User: A histidine sits on a helix of my target, close to several acidic residues and a strand. The target is the thiamine pyrophosphate enzyme N-terminal TPP-binding domain-containing protein from an Acidobacteriota bacterium, and the binder is a nanobody.

Target: MDAHEFWATLKRRGLRFFSGVPDSTFQGAYSVMANDPDIRYVPAVREDVALAIASATYFTGGLGGVIMQNSGVGNLVNPLTSFNLMYKIPAFLIVGWRGYGGPPNDAPEHWIMGAKTPQFFDLLDVPYAILKPDNLGAAVDHLLADIKERSVPGALLVRSGVIS

Starting nanobody: QVQLQESGGGLVQPGGSLRLSCAASGTILSRIATGWYRQAPGKERELVASITSRDSIKYAESVEGRFTISRDNVKNTLYLQMNSLKPEDTAMYYCRDFRTDSWGQGTQVTVSS

In silico complex, binder last:
Amino acid sequence: MDAHEFWATLKRRGLRFFSGVPDSTFQGAYSVMANDPDIRYVPAVREDVALAIASATYFTGGLGGVIMQNSGVGNLVNPLTSFNLMYKIPAFLIVGWRGYGGPPNDAPEHWIMGAKTPQFFDLLDVPYAILKPDNLGAAVDHLLADIKERSVPGALLVRSGVIS
Amino acid sequence: QVQLQESGGGLVQPGGSLRLSCAASGTILSRIATGWYRQAPGKERELVASITSRDSIKYAESVEGRFTISRDNVKNTLYLQMNSLKPEDTAMYYCRDFRTDSWGQGTQVTVSS
Repeated sequence: MDAHEFWATLKRRGLRFFSGVPDSTFQGAYSVMANDPDIRYVPAVREDVALAIASATYFTGGLGGVIMQNSGVGNLVNPLTSFNLMYKIPAFLIVGWRGYGGPPNDAPEHWIMGAKTPQFFDLLDVPYAILKPDNLGAAVDHLLADIKERSVPGALLVRSGVIS
Repeated sequence: QVQLQESGGGLVQPGGSLRLSCAASGTILSRIATGWYRQAPGKERELVASITSRDSIKYAESVEGRFTISRDNVKNTLYLQMNSLKPEDTAMYYCRDFRTDSWGQGTQVTVSS
């Protein structure tokens, strides 16, 4: 799907503040977000810091997002279990899914997390949805409904090449 | 791998009732949002009813008051109770897992005298 359509869809649903760890996982989609005058982006040095920054928007009446790669999910476990899930602090996680499809797809360092990413979210009872080229509205709306009803973080898993 | 299998369709007279079932494997329905869609000949698929993991329910206006969506977490099965059926309810009915965007093969409902 087009990166401008992706961000327009999220903006229409009130997602206008993002943190994240700068990296090349989202390449063109990252640049579209970073240059959008209607999106406030605050980079962080680590995913747990990014989640803390995004979580702060809840206390001002909003919903913040995090842009990250699945290799960083391990850095979220402590704030998810000790803060967000315990105290019902929502956030919208956009998670690049490196290693999807298993070997030989992607580089070997991504094979284990590629297979285990959904299981990390299931283990912690974090709602997630898988973004496909043709399900953007449905995936985002149903994930946001889960986030709102449970008041917890939820994750949108984005496979390589889905957003261009 | 998520698999969804619909059943319970058939031929019914106007005013009759049917109960559709969607048995799920490879996913846990109590953890996800799911729904029923229908597709009449020559038309696009349309949402009939949806249910969230916390039992929040939405219906299409055309079926509200006549149809009831529910989930059995023990059997891992989604249901659609269809009452007061009308000829315009004639369609192929599909269940959908909104987490993975998986669809069943569908079950035919035909309402005619």

Model: That histidine is the target's H142. Numbering is sequential along each chain, with no antibody scheme, and every residue here numbered above 113 is the target's. The structures and binding effects, however believable, are computed rather than measured.

User: The binder's S50, in CDR2, only grazes H142. Does S50D reduce affinity?

Model: No, it raises predicted affinity and is carried forward. D50 hydrogen-bonds to H142, probably because its carboxylate reaches the ring and accepts a hydrogen bond more readily than serine does.

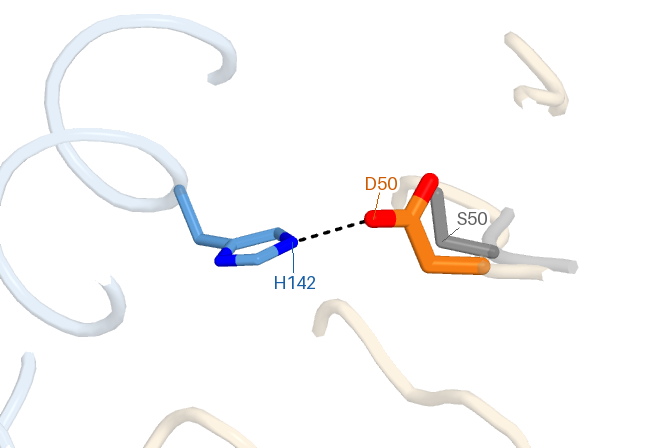
S50D beside target H142, with the old side chain gray, the new one orange and the target blue. Throughout, dashed lines are the polar contacts of just the one model drawn; the text follows the consensus of the predictions, so the two can differ.

User: R54 in CDR2 rests against E149 and the like-charged R150. D101 in CDR3 touches K132 and N135, makes a backbone hydrogen bond with K132, and lies near the acidic D134. Does R54Y/D101P lose or gain affinity?

Model: It loses a great deal of predicted affinity against the best design so far, and has no reliable pose. Any relief of charge repulsion may be outweighed by lost contacts or proline's rigidity.

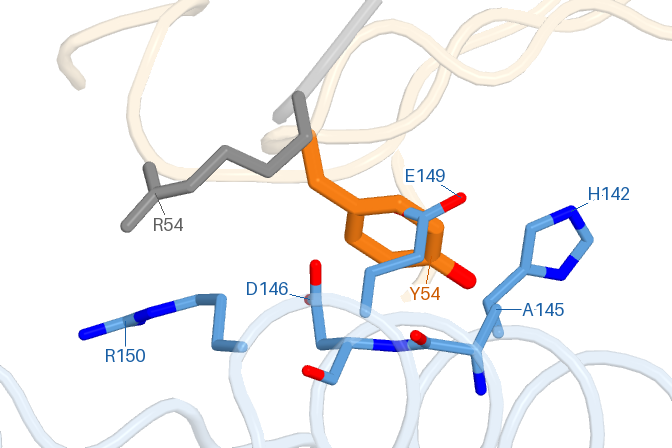
R54Y overlaid on the earlier pose, near target E149 and R150.

User: A33 in CDR1 lies against H142, to which D50 hydrogen-bonds. How does binding shift with A33Y/D50Q?

Model: Predicted binding shifts sharply downward, leaving the nanobody's placement uncertain. Two larger side chains may crowd the histidine.

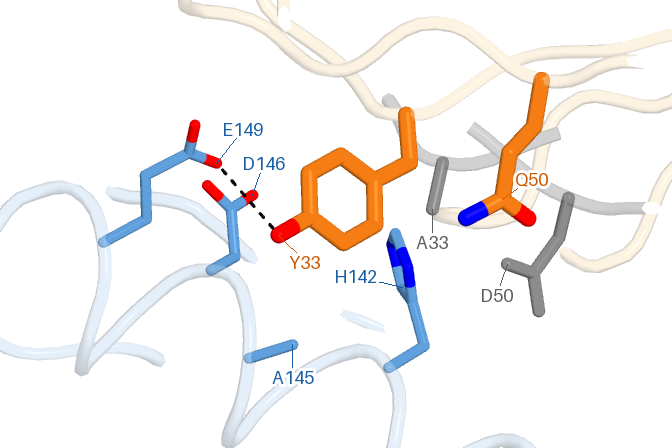
A33Y/D50Q with target H142, A145, D146 and E149.

User: R99 in CDR3 forms a salt bridge with D122, touches and hydrogen-bonds to Y128, and pairs backbones with I130. D101 meets K132 and N135. Does R99W/D101A reduce affinity?

Model: Yes, modelled affinity drops steeply, and no dependable complex emerges. Tryptophan cannot replace the salt bridge, a plausible cause, though alanine also gives up packing surface.

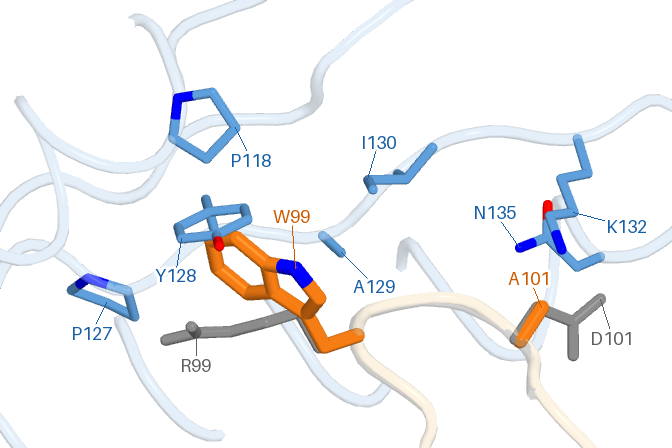
R99W/D101A overlaid on the earlier pose, near target Y128, I130, K132 and N135.

User: F98 in CDR3 sits against A138 and H142, while R99 links D122 and the strand. Does F98T/R99I lose or gain?

Model: It is predicted to lose heavily, with no trustworthy pose. The shorter, branched side chains probably supply neither the ring's broad contact nor arginine's charged reach.

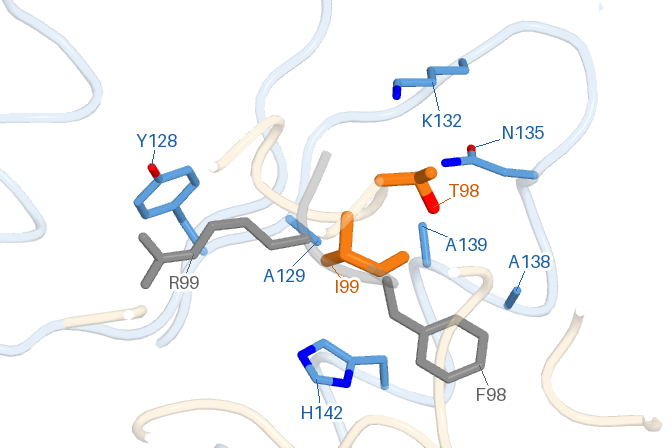
F98T/R99I with target Y128, A138 and H142.

User: R54 touches E149 and R150, and R96 in CDR3 just brushes N135 and A138. Which way does R54L/R96T shift binding?

Model: Far downward in the prediction, with the new contacts uncertain. R54's packing may matter, or R96 may support its own loop; this step cannot separate them.

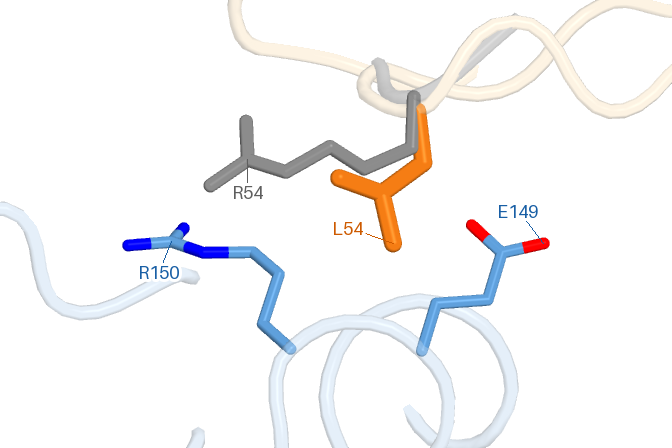
R54L overlaid on the earlier pose, beside target E149 and R150.

User: T52 in CDR2 touches and hydrogen-bonds to E149, and F98 covers A138 and H142. Does T52H/F98L weaken binding?

Model: Yes, expected binding is much weaker, and the pose is unresolved. Losing a small hydroxyl donor beside the glutamate, an aromatic ring beside the histidine, or both could explain it.

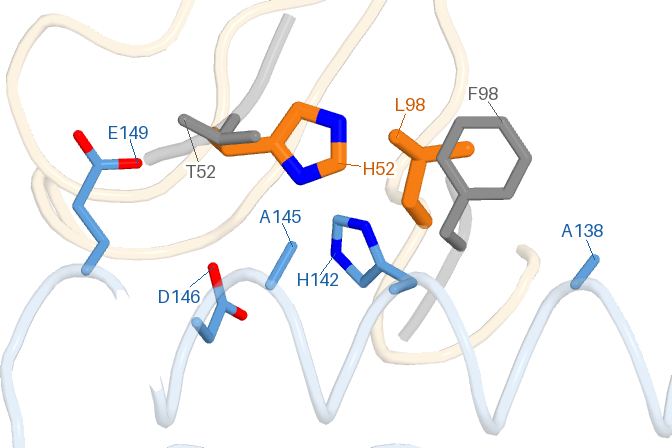
T52H/F98L with target A138, H142 and E149.

User: S53 in CDR2 hydrogen-bonds to D146, on the helix that F98 touches. Is S53I/F98I a loss or a gain?

Model: A large loss of computed affinity, without a convincing pose. Isoleucine offers neither a hydroxyl for D146 nor a flat ring for H142, and either absence may hurt.

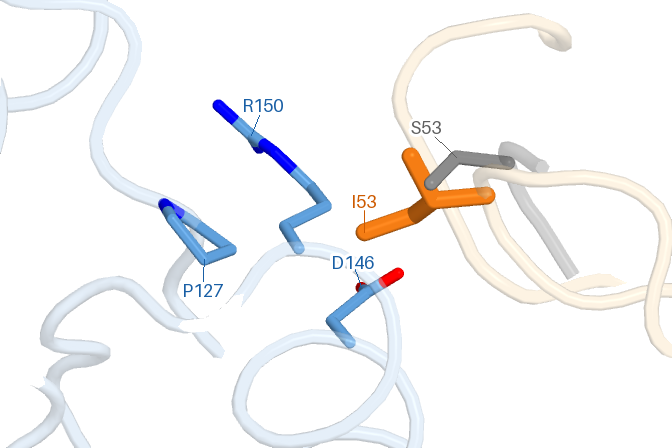
S53I overlaid on the earlier pose, with target D146 and R150.

User: T100 in CDR3 contacts I130 and has a backbone hydrogen bond with K132, while S53 bonds to D146. How does S53T/T100Y shift binding?

Model: Predicted binding shifts upward, so both mutations join S50D. T53 keeps the bond to D146. Y100 preserves the old contacts and adds a hydrogen bond to Y128. R99 gains one to Y128's backbone, while D101 loses its backbone bond with K132. Tyrosine's reach along the strand may help, but neither mutation is tested alone.

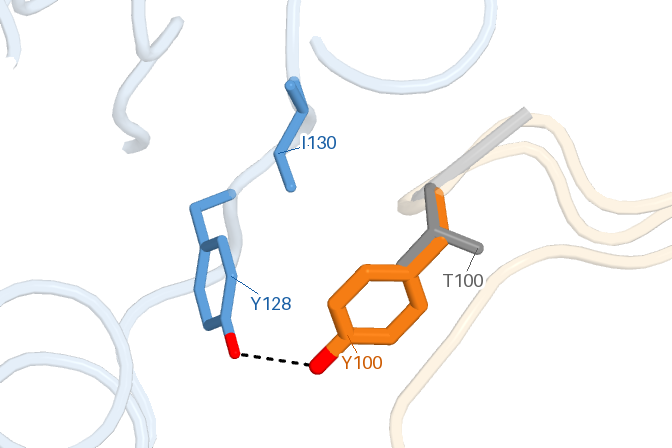
T100Y with target Y128 and I130.

User: R54 now leans on R150 despite their like charges. Does R54P reduce affinity?

Model: Yes, predicted affinity falls far below that of the best design so far, and no pose is dependable. Proline removes the long side chain's packing and may also distort CDR2.

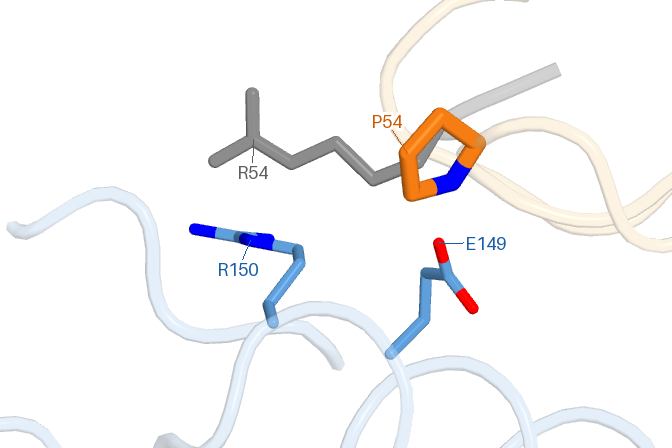
R54P with target E149 and R150.

User: F98 meets A138 and H142, and R99 holds D122, Y128 and I130. Does F98Y/R99S lose or gain?

Model: It loses substantially in modelled affinity, and its placement is unclear. Tyrosine keeps a ring, which casts suspicion on the missing arginine, though the added hydroxyl could also fit poorly.

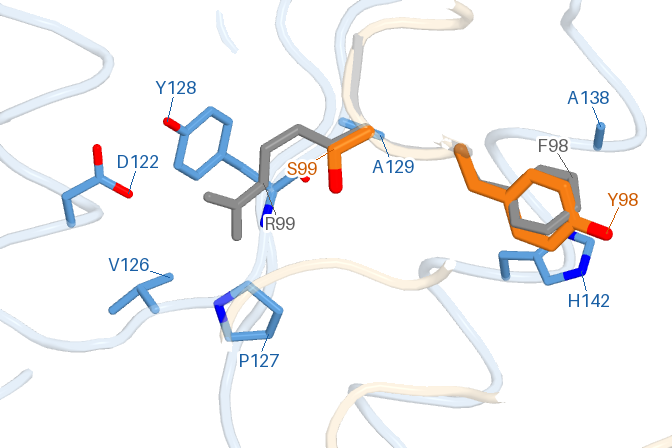
F98Y/R99S overlaid on the earlier pose, near target D122, Y128, A138 and H142.

User: D50 hydrogen-bonds to H142. Does binding shift at all with D50E?

Model: It is predicted to shift far downward. E50 still hydrogen-bonds to H142 and also presses against it, so the contacts don't explain the loss. The longer side chain might bring strain.

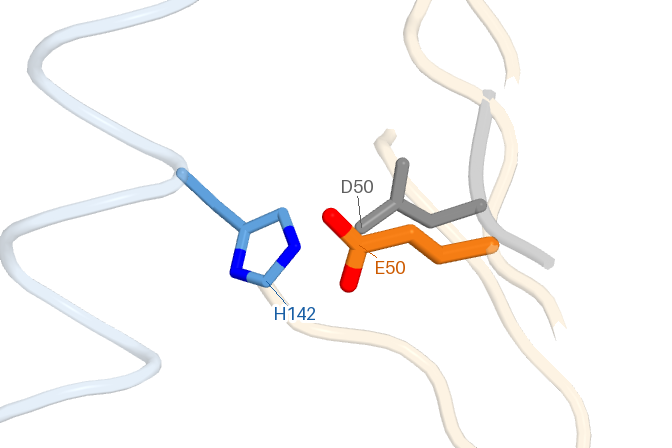
D50E with target H142.

User: R54 adjoins R150, and R99 engages D122 and the strand. Does R54E/R99I lower affinity?

Model: Yes, computed affinity is much lower, with no credible pose. Glutamate could in principle attract R150, but any such benefit seems too small to offset removing both arginines.

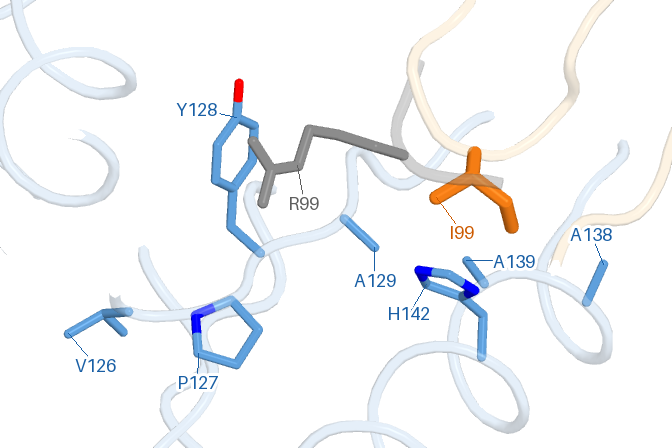
R99I with target V126, P127, Y128 and A129.

User: A33 rests on H142. Does A33Y alone lose or gain affinity?

Model: It suffers a large predicted loss, and the complex is poorly defined. With D50 intact, tyrosine is enough to cause the drop, probably through its bulk beside the helix.

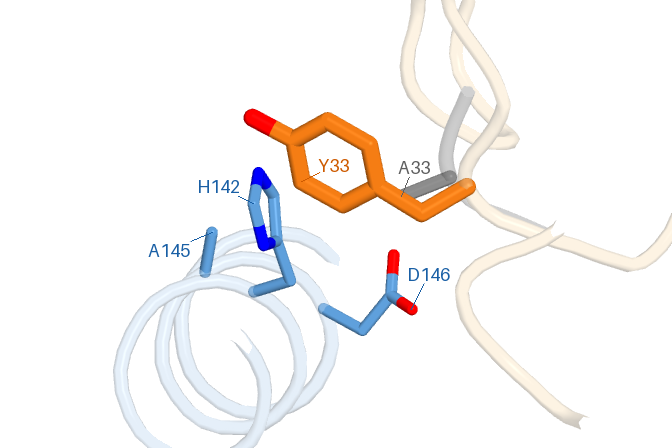
A33Y with target H142, A145 and D146.

User: A33 touches H142, whereas D55 in CDR2 has no lasting target contact. How does A33P/D55G shift binding?

Model: Modelled binding shifts upward, and both mutations are kept. P33 still touches H142, and G55 makes no steady contact. D50 now nestles against H142, and T53 against D146. Compact proline may steady CDR1, or glycine may let CDR2 settle closer; their contributions aren't separated.

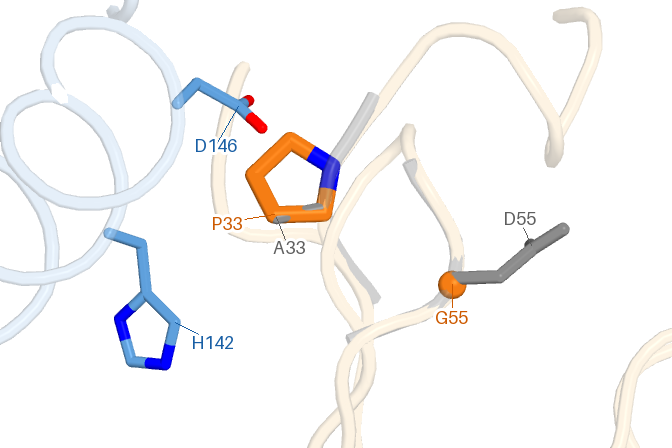
A33P/D55G with target H142 and D146.

User: F98 still lies on A138 and H142, and R99 on D122, Y128 and I130. Does F98S/R99Y reduce affinity?

Model: Yes, it greatly reduces expected affinity and leaves no reliable pose. The likely cost is giving up both the ring against the helix and the salt bridge.

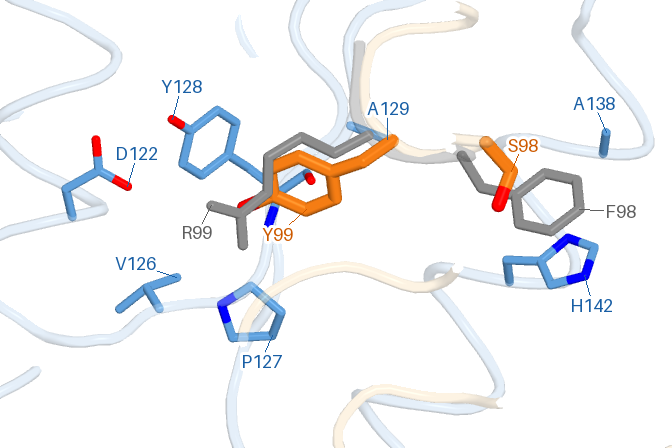
F98S/R99Y overlaid on the earlier pose, near target D122, Y128, A138 and H142.

User: Which design comes out best overall?

Model: The one carrying A33P/D50 at the histidine, in full A33P/S50D/S53T/D55G/T100Y. It is predicted to bind far better than the start, with a confidently modelled interface.

Final nanobody: QVQLQESGGGLVQPGGSLRLSCAASGTILSRIPTGWYRQAPGKERELVADITTRGSIKYAESVEGRFTISRDNVKNTLYLQMNSLKPEDTAMYYCRDFRYDSWGQGTQVTVSS

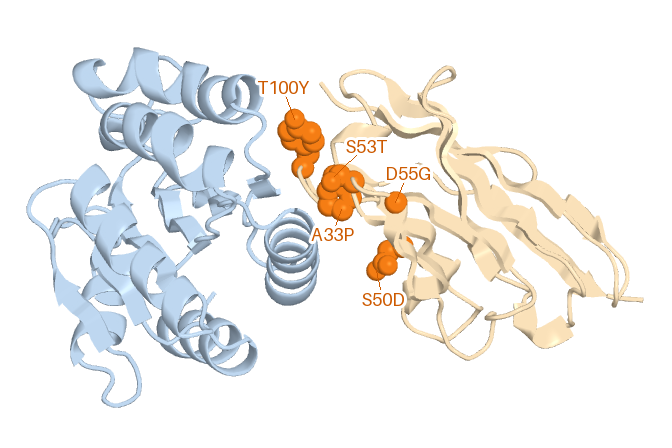
The final complex, with the target pale blue, the binder pale orange and side chains that differ from the start as orange spheres.

User: What does this target want from a binder?

Model: The predictions favor surrounding the target's H142 with a compact residue at binder position 33, aspartate at 50 and phenylalanine at 98. Further along that helix, they favor small hydroxyl side chains at 52, 53 and 56, which hydrogen-bond to D146 and E149. At the target's strand, the preferred design uses R99 and Y100 to engage Y128 and I130, with R99 also pairing with D122.

They argue against tyrosine at 33, glutamate at 50 and proline at 54, each costly alone. Keeping R54 looks safest despite the like charge nearby, since every variant replacing it fares much worse. The same holds for F98 and R99, although those change only in double mutations, so their individual importance remains an inference.